Scientist: An arginine sits in a glycine-rich loop at this site on a bacterial cysteine-rich CPCC domain-containing protein, facing an 86-residue minibinder.

The target sequence is MVTPFVNIRGKAENGPYSCPCCGFVTLDERGNYEICPVCFWEDDGQDDHDADEVRGGPNRGLSLTEARRNFHAMGASDERRTQFVRDALPHERPSK

The starting binder is GAKELEKVTEEAIELIKNKTATPESAKKVSKRVIELLKSTDPKDVELPMTEKEAEELKKLAIKTMPLDTAEYFEKFFDTLFWWLQQ

Folding the sequences together gives this model.
Amino acid sequence: MVTPFVNIRGKAENGPYSCPCCGFVTLDERGNYEICPVCFWEDDGQDDHDADEVRGGPNRGLSLTEARRNFHAMGASDERRTQFVRDALPHERPSK
Amino acid sequence: GAKELEKVTEEAIELIKNKTATPESAKKVSKRVIELLKSTDPKDVELPMTEKEAEELKKLAIKTMPLDTAEYFEKFFDTLFWWLQQ
Repeated sequence: MVTPFVNIRGKAENGPYSCPCCGFVTLDERGNYEICPVCFWEDDGQDDHDADEVRGGPNRGLSLTEARRNFHAMGASDERRTQFVRDALPHERPSK
Repeated sequence: GAKELEKVTEEAIELIKNKTATPESAKKVSKRVIELLKSTDPKDVELPMTEKEAEELKKLAIKTMPLDTAEYFEKFFDTLFWWLQQ
């Protein structure tokens, strides 16, 4: 059984893509271990359908769900890494 | 394996110490370590530095390169040591 992937910004051939943690358009690819400069989430390919999973990879003990909560509370996906984030640039804001 | 993980770690160290890291080289070593962890037994690994030395390397990276490059080395070492302690 195959669970379909849905890009939360619709079909995207060439990006740029929204970060699944903070929603800003900061990723050149999805699932390629790029680190979002706005929230510090490293994109391991997680999205809404597996957001509760703790994968133990580049985000260690964080699920995407927990990372989203951290971002809303303190501006970074990981409370210990707030020094690594910056405000989103104008072109990183989602169009709608 | 363990030998390749040790070599990638040495490469990351050299990028930081020699101040030769680019956004692309930092991303490359960070991606490679994540992939190697999936196929490596932690018991076989002898790291080329101590955890204390890794902390100093992370501080050096923050001081010597753009933040969006340094964060790949931050993630590199944090993930590596977290994985070794699992």

How are variants compared?

Colleague: Each is set against the incumbent, the best design so far. All structures and binding changes come from a model's prediction and scoring of the interface, not from measurement.

Scientist: The binder's I34, in helix 2, rests against target Y33 and P58. What does I34Y do?

Colleague: It gives a large predicted gain and becomes the incumbent. Tyrosine keeps both partners, and its broad ring plausibly fits their rings better. Elsewhere, binder K75 gains a salt bridge to target E42, and binder T79 a hydrogen bond to target R60, the loop arginine.

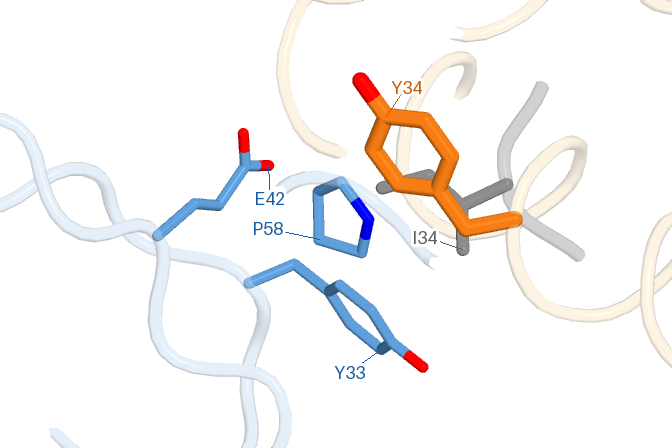
I34Y is shown with the old side chain gray, the new one orange, and target Y33, E42 and P58 blue. In every panel, a dashed line is a polar contact in that particular model; only those that persist from model to model count as bonds in the text.

Scientist: Binder K31 touches target N32 and Y33, while K75, in helix 4, meets target I35, F40, E42 and N59. What about K31Y/K75I?

Colleague: The pair is strongly disfavored by the calculation, which cannot place the binder reliably. Losing the lysines' polar bonds may matter, but neither replacement can be blamed alone.

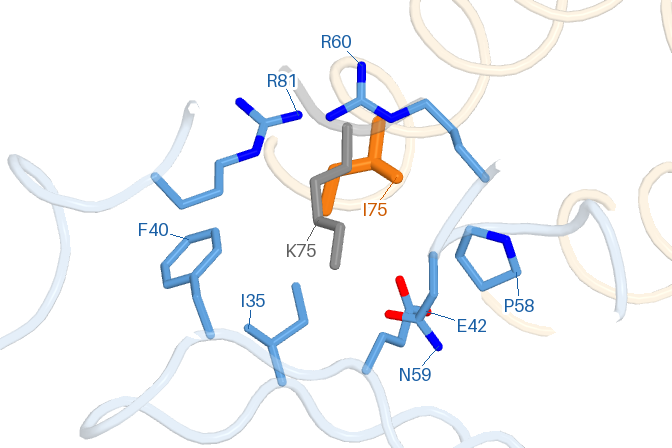
K75I is shown among target I35, F40, E42, P58, N59, R60 and R81.

Scientist: And Y34H, changing the binder's ring beside target Y33 and P58?

Colleague: That is far inferior by the score. Histidine keeps both neighbors and hydrogen-bonds to target E42, while binder T79 loses its hydrogen bond to target R60. The contacts don't readily explain so large a drop.

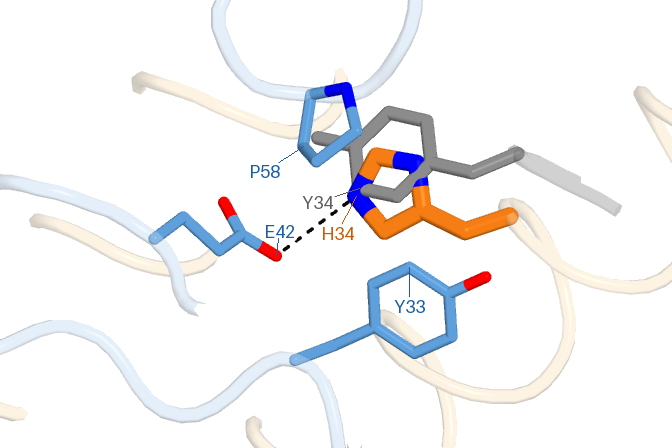
Y34H appears beside target Y33, E42 and P58.

Scientist: In helix 4, binder D78 forms a salt bridge with target R81. How does D78R fare?

Colleague: It is expected to reduce affinity sharply, and no dependable bound arrangement emerges. The likely cause is a positive charge facing target R81 and R60, where an acid offers attraction.

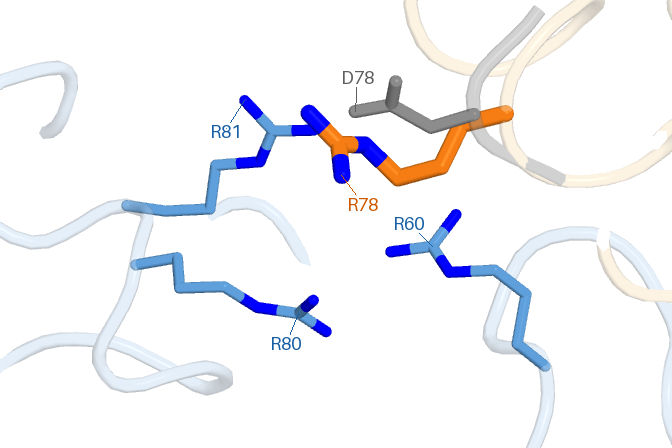
D78R is drawn with target R60, R80 and R81.

Scientist: Binder E35, in helix 2, only grazes target Y33. What happens with E35Q?

Colleague: There is a predicted loss. Glutamine makes no lasting target contact, and binder T79's hydrogen bond to target R60 disappears. Why removing this charge matters is unclear.

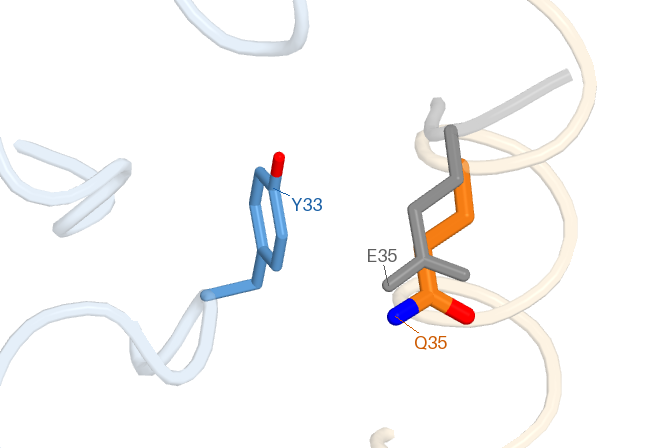
E35Q is shown near target Y33.

Scientist: Binder W82, late in helix 4, lies across target G56, R60 and G61. What of W82D?

Colleague: It is predicted to be very damaging. Aspartate forms a salt bridge with R60 but leaves both glycines. Glycine exposes backbone that a flat ring can cover, and a charge pair apparently cannot substitute for that.

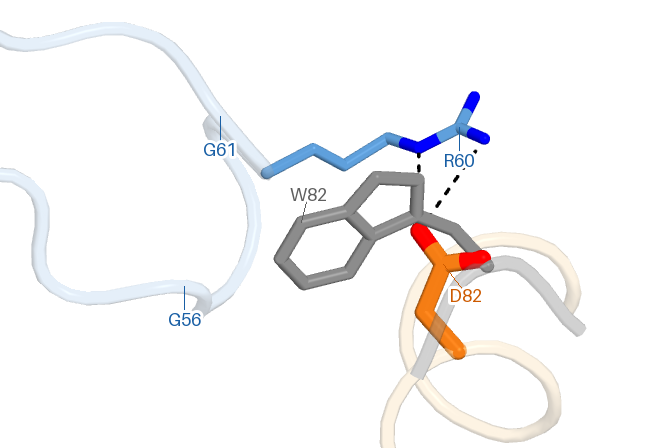
W82D appears with target G56, R60 and G61.

Scientist: Binder Y72, also in helix 4, leans on target I35 and hydrogen-bonds to its backbone. What follows from Y72E?

Colleague: A large predicted loss, with the binder's placement left uncertain. An acid here may be repelled by the target's nearby E34 and E42.

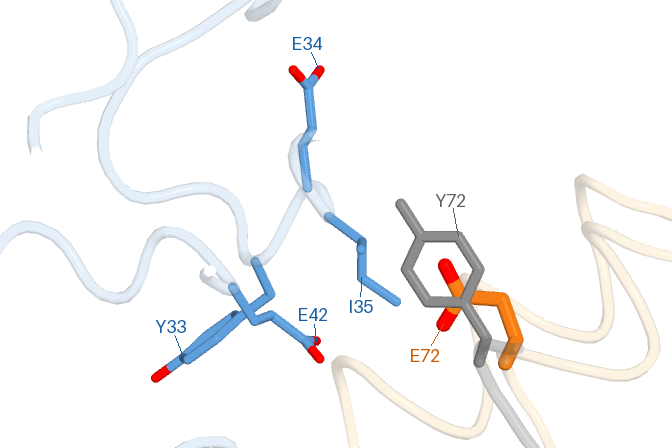
Y72E is drawn with target Y33, E34, I35 and E42.

Scientist: Back at the binder's tryptophan over target G56, R60 and G61, how does W82F compare?

Colleague: By the score it is far inferior. Phenylalanine touches only R60, suggesting that the smaller ring cannot span the loop.

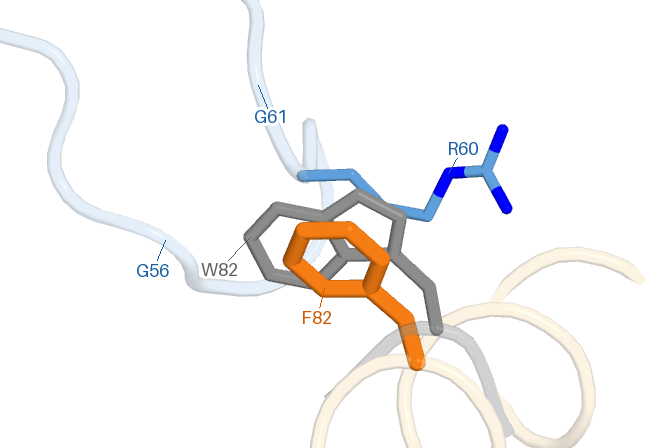
W82F is shown beside target G56, R60 and G61.

Scientist: Binder E74, in helix 4, pairs with target R81 and touches target F84. And E74D?

Colleague: It is predicted to be tolerated, with no real change, so the I34Y design remains the incumbent. The shorter acid retains the salt bridge and the F84 contact, which probably explains the tie.

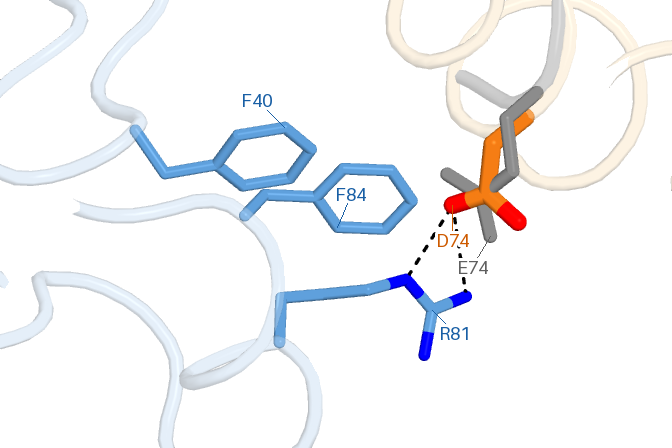
E74D appears with target F40, R81 and F84.

Scientist: E71K/E74V changes that same glutamate along with binder E71, which lies against target I35 and F40. What is the result?

Colleague: The pair is expected to enhance affinity and joins I34Y in the incumbent. K71 keeps those neighbors and adds target F84, while V74 rests against R81 and F84 without the salt bridge. Nonpolar contact may suit this patch, and shedding acids may suit an acidic target, but the two contributions cannot be separated.

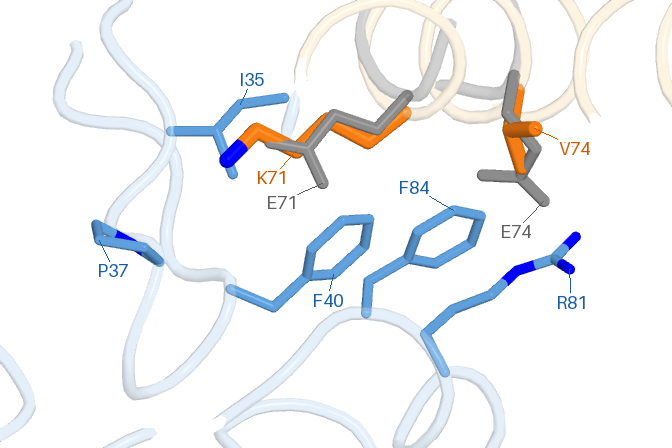
E71K/E74V is shown with target I35, P37, F40, R81 and F84.

Scientist: In this incumbent, binder W82 still covers target G56, R60 and G61. What does W82T give?

Colleague: The calculation strongly disfavors it. Threonine touches and hydrogen-bonds to R60 but misses the glycines, as aspartate and phenylalanine do. Lost coverage again seems responsible.

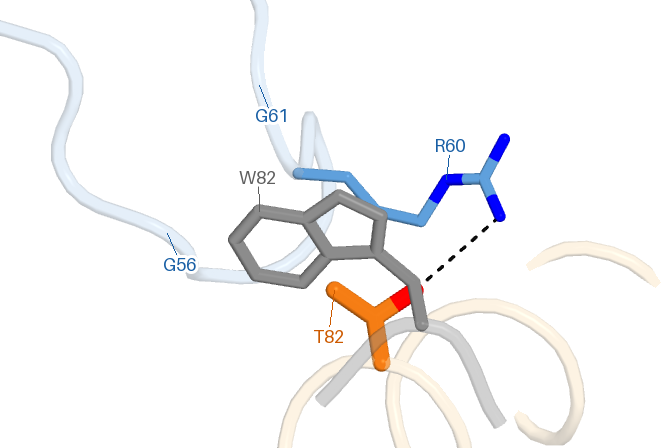
W82T is drawn against target G56, R60 and G61.

Scientist: Binder K75 now lies along target I35, F40 and E42, hydrogen-bonding to N59 and the F40 backbone. How about K75N?

Colleague: It brings a large predicted gain and is carried forward. Asparagine trades those contacts for hydrogen bonds to target E42 and R81. Its neutral amide both donates and accepts, which probably suits a spot between opposite charges better than lysine does.

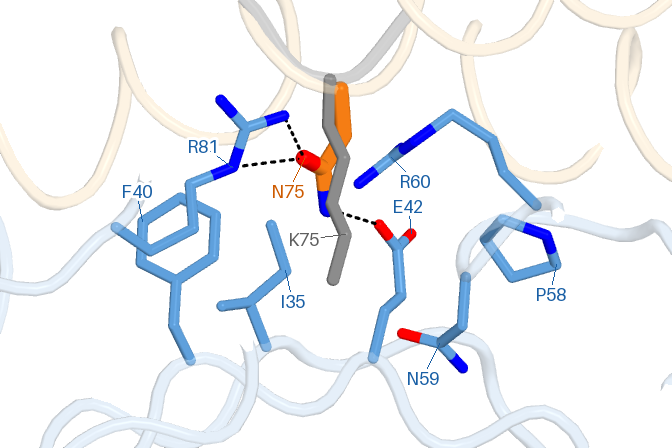
K75N appears among target I35, F40, E42, P58, N59, R60 and R81.

Scientist: Binder Y72 now touches target E34 as well as I35, keeping its backbone bond. Where does Y72K land?

Colleague: About level by the score, so tyrosine stays. Lysine still touches I35, bonds to target Y33's backbone and forms a salt bridge with target E42. Set beside Y72E, this suggests that charge matters more than the ring, although the two variants have different backgrounds.

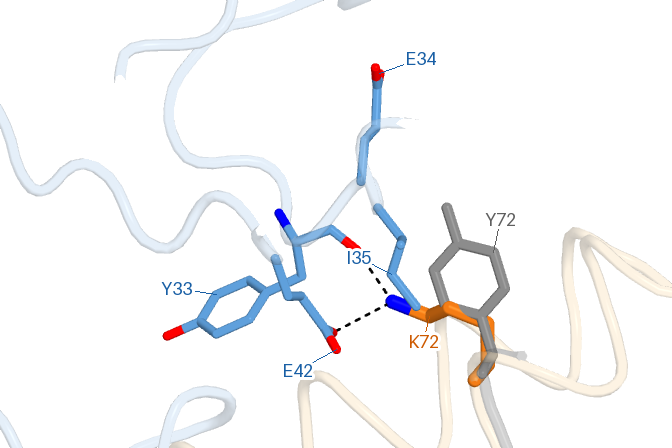
Y72K is shown with target Y33, E34, I35 and E42.

Scientist: Binder S39, in helix 2, and L60, in helix 3, have no consistent target partners. What does S39N/L60I do?

Colleague: The prediction is essentially unchanged, and neither is kept. The new side chains also make no regular contact, presumably the reason.

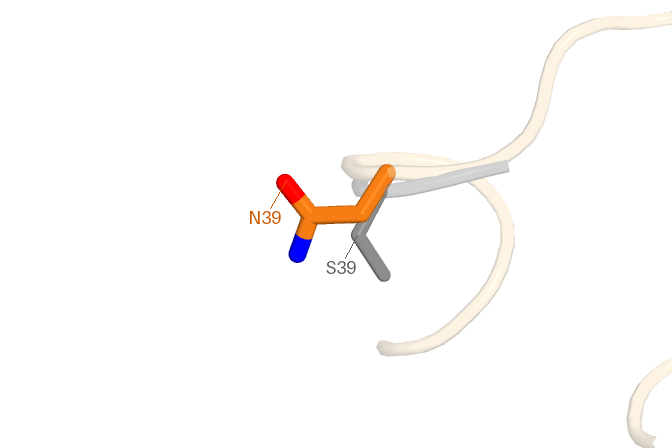
S39N is shown with no target residue close enough to draw.

Scientist: Binder Y34 currently meets target Y33, E42 and P58. What does Y34H do in this background?

Colleague: Here it is predicted to be tolerated, though the tie leaves tyrosine in place. Histidine keeps those partners and hydrogen-bonds to E42, while binder S30 and K38 gain bonds to target E42 and Y33, respectively. Given its large predicted loss earlier, the revised helix 4 may make the interface less dependent on tyrosine.

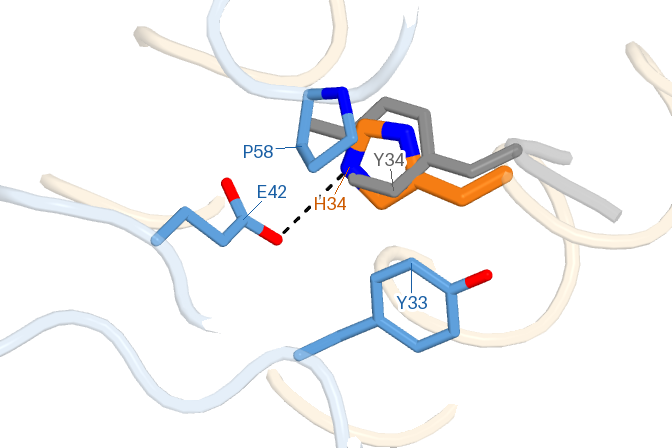
Y34H is drawn beside target Y33, E42 and P58.

Scientist: Binder K31, in helix 2, hydrogen-bonds to target N32 and leans on target Y33. And K31L?

Colleague: The calculation has no clear preference, and lysine stays. Leucine keeps the Y33 contact without the N32 bond, so that bond looks dispensable, perhaps because binder K27 picks up N32's backbone.

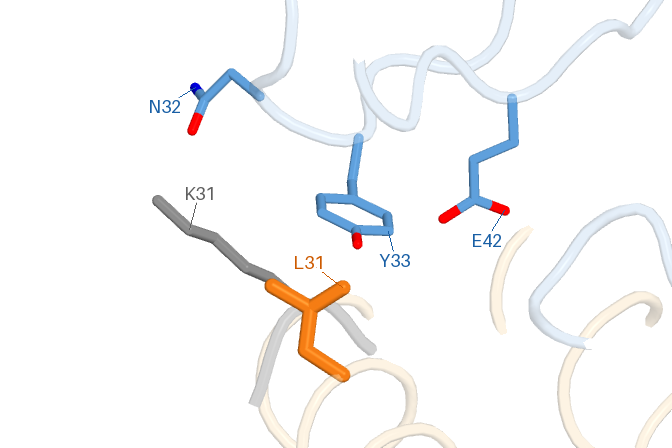
K31L appears with target N32, Y33 and E42.

Scientist: Which design is best overall?

Colleague: The one carrying I34Y/E71K/E74V/K75N, which is far superior to the start by the score and has a confidently predicted interface.

Its sequence is GAKELEKVTEEAIELIKNKTATPESAKKVSKRVYELLKSTDPKDVELPMTEKEAEELKKLAIKTMPLDTAKYFVNFFDTLFWWLQQ

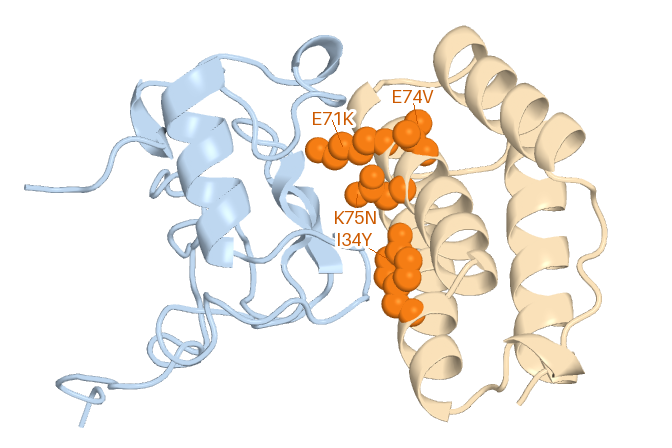
The final complex shows the target pale blue and the binder pale orange, with side chains that differ from the start as orange spheres.

Scientist: So what does this target want from a binder?

Colleague: The predictions favor an interface carried mainly by helix 4. There they prefer tryptophan at 82 to cover target G56, R60 and G61, an acid at 78 facing target R81, and asparagine at 75 linking target E42 and R81. Binder K71 and V74 are favored as a pair, near target I35, F40 and F84, and position 72 accepts tyrosine or lysine against I35. On helix 2, tyrosine at 34 suits target Y33 and P58, with histidine matching it only in the later background.

The predictions argue against smaller side chains at binder position 82, a positive charge at 78, an acid at 72, glutamine at 35 and the K31Y/K75I combination.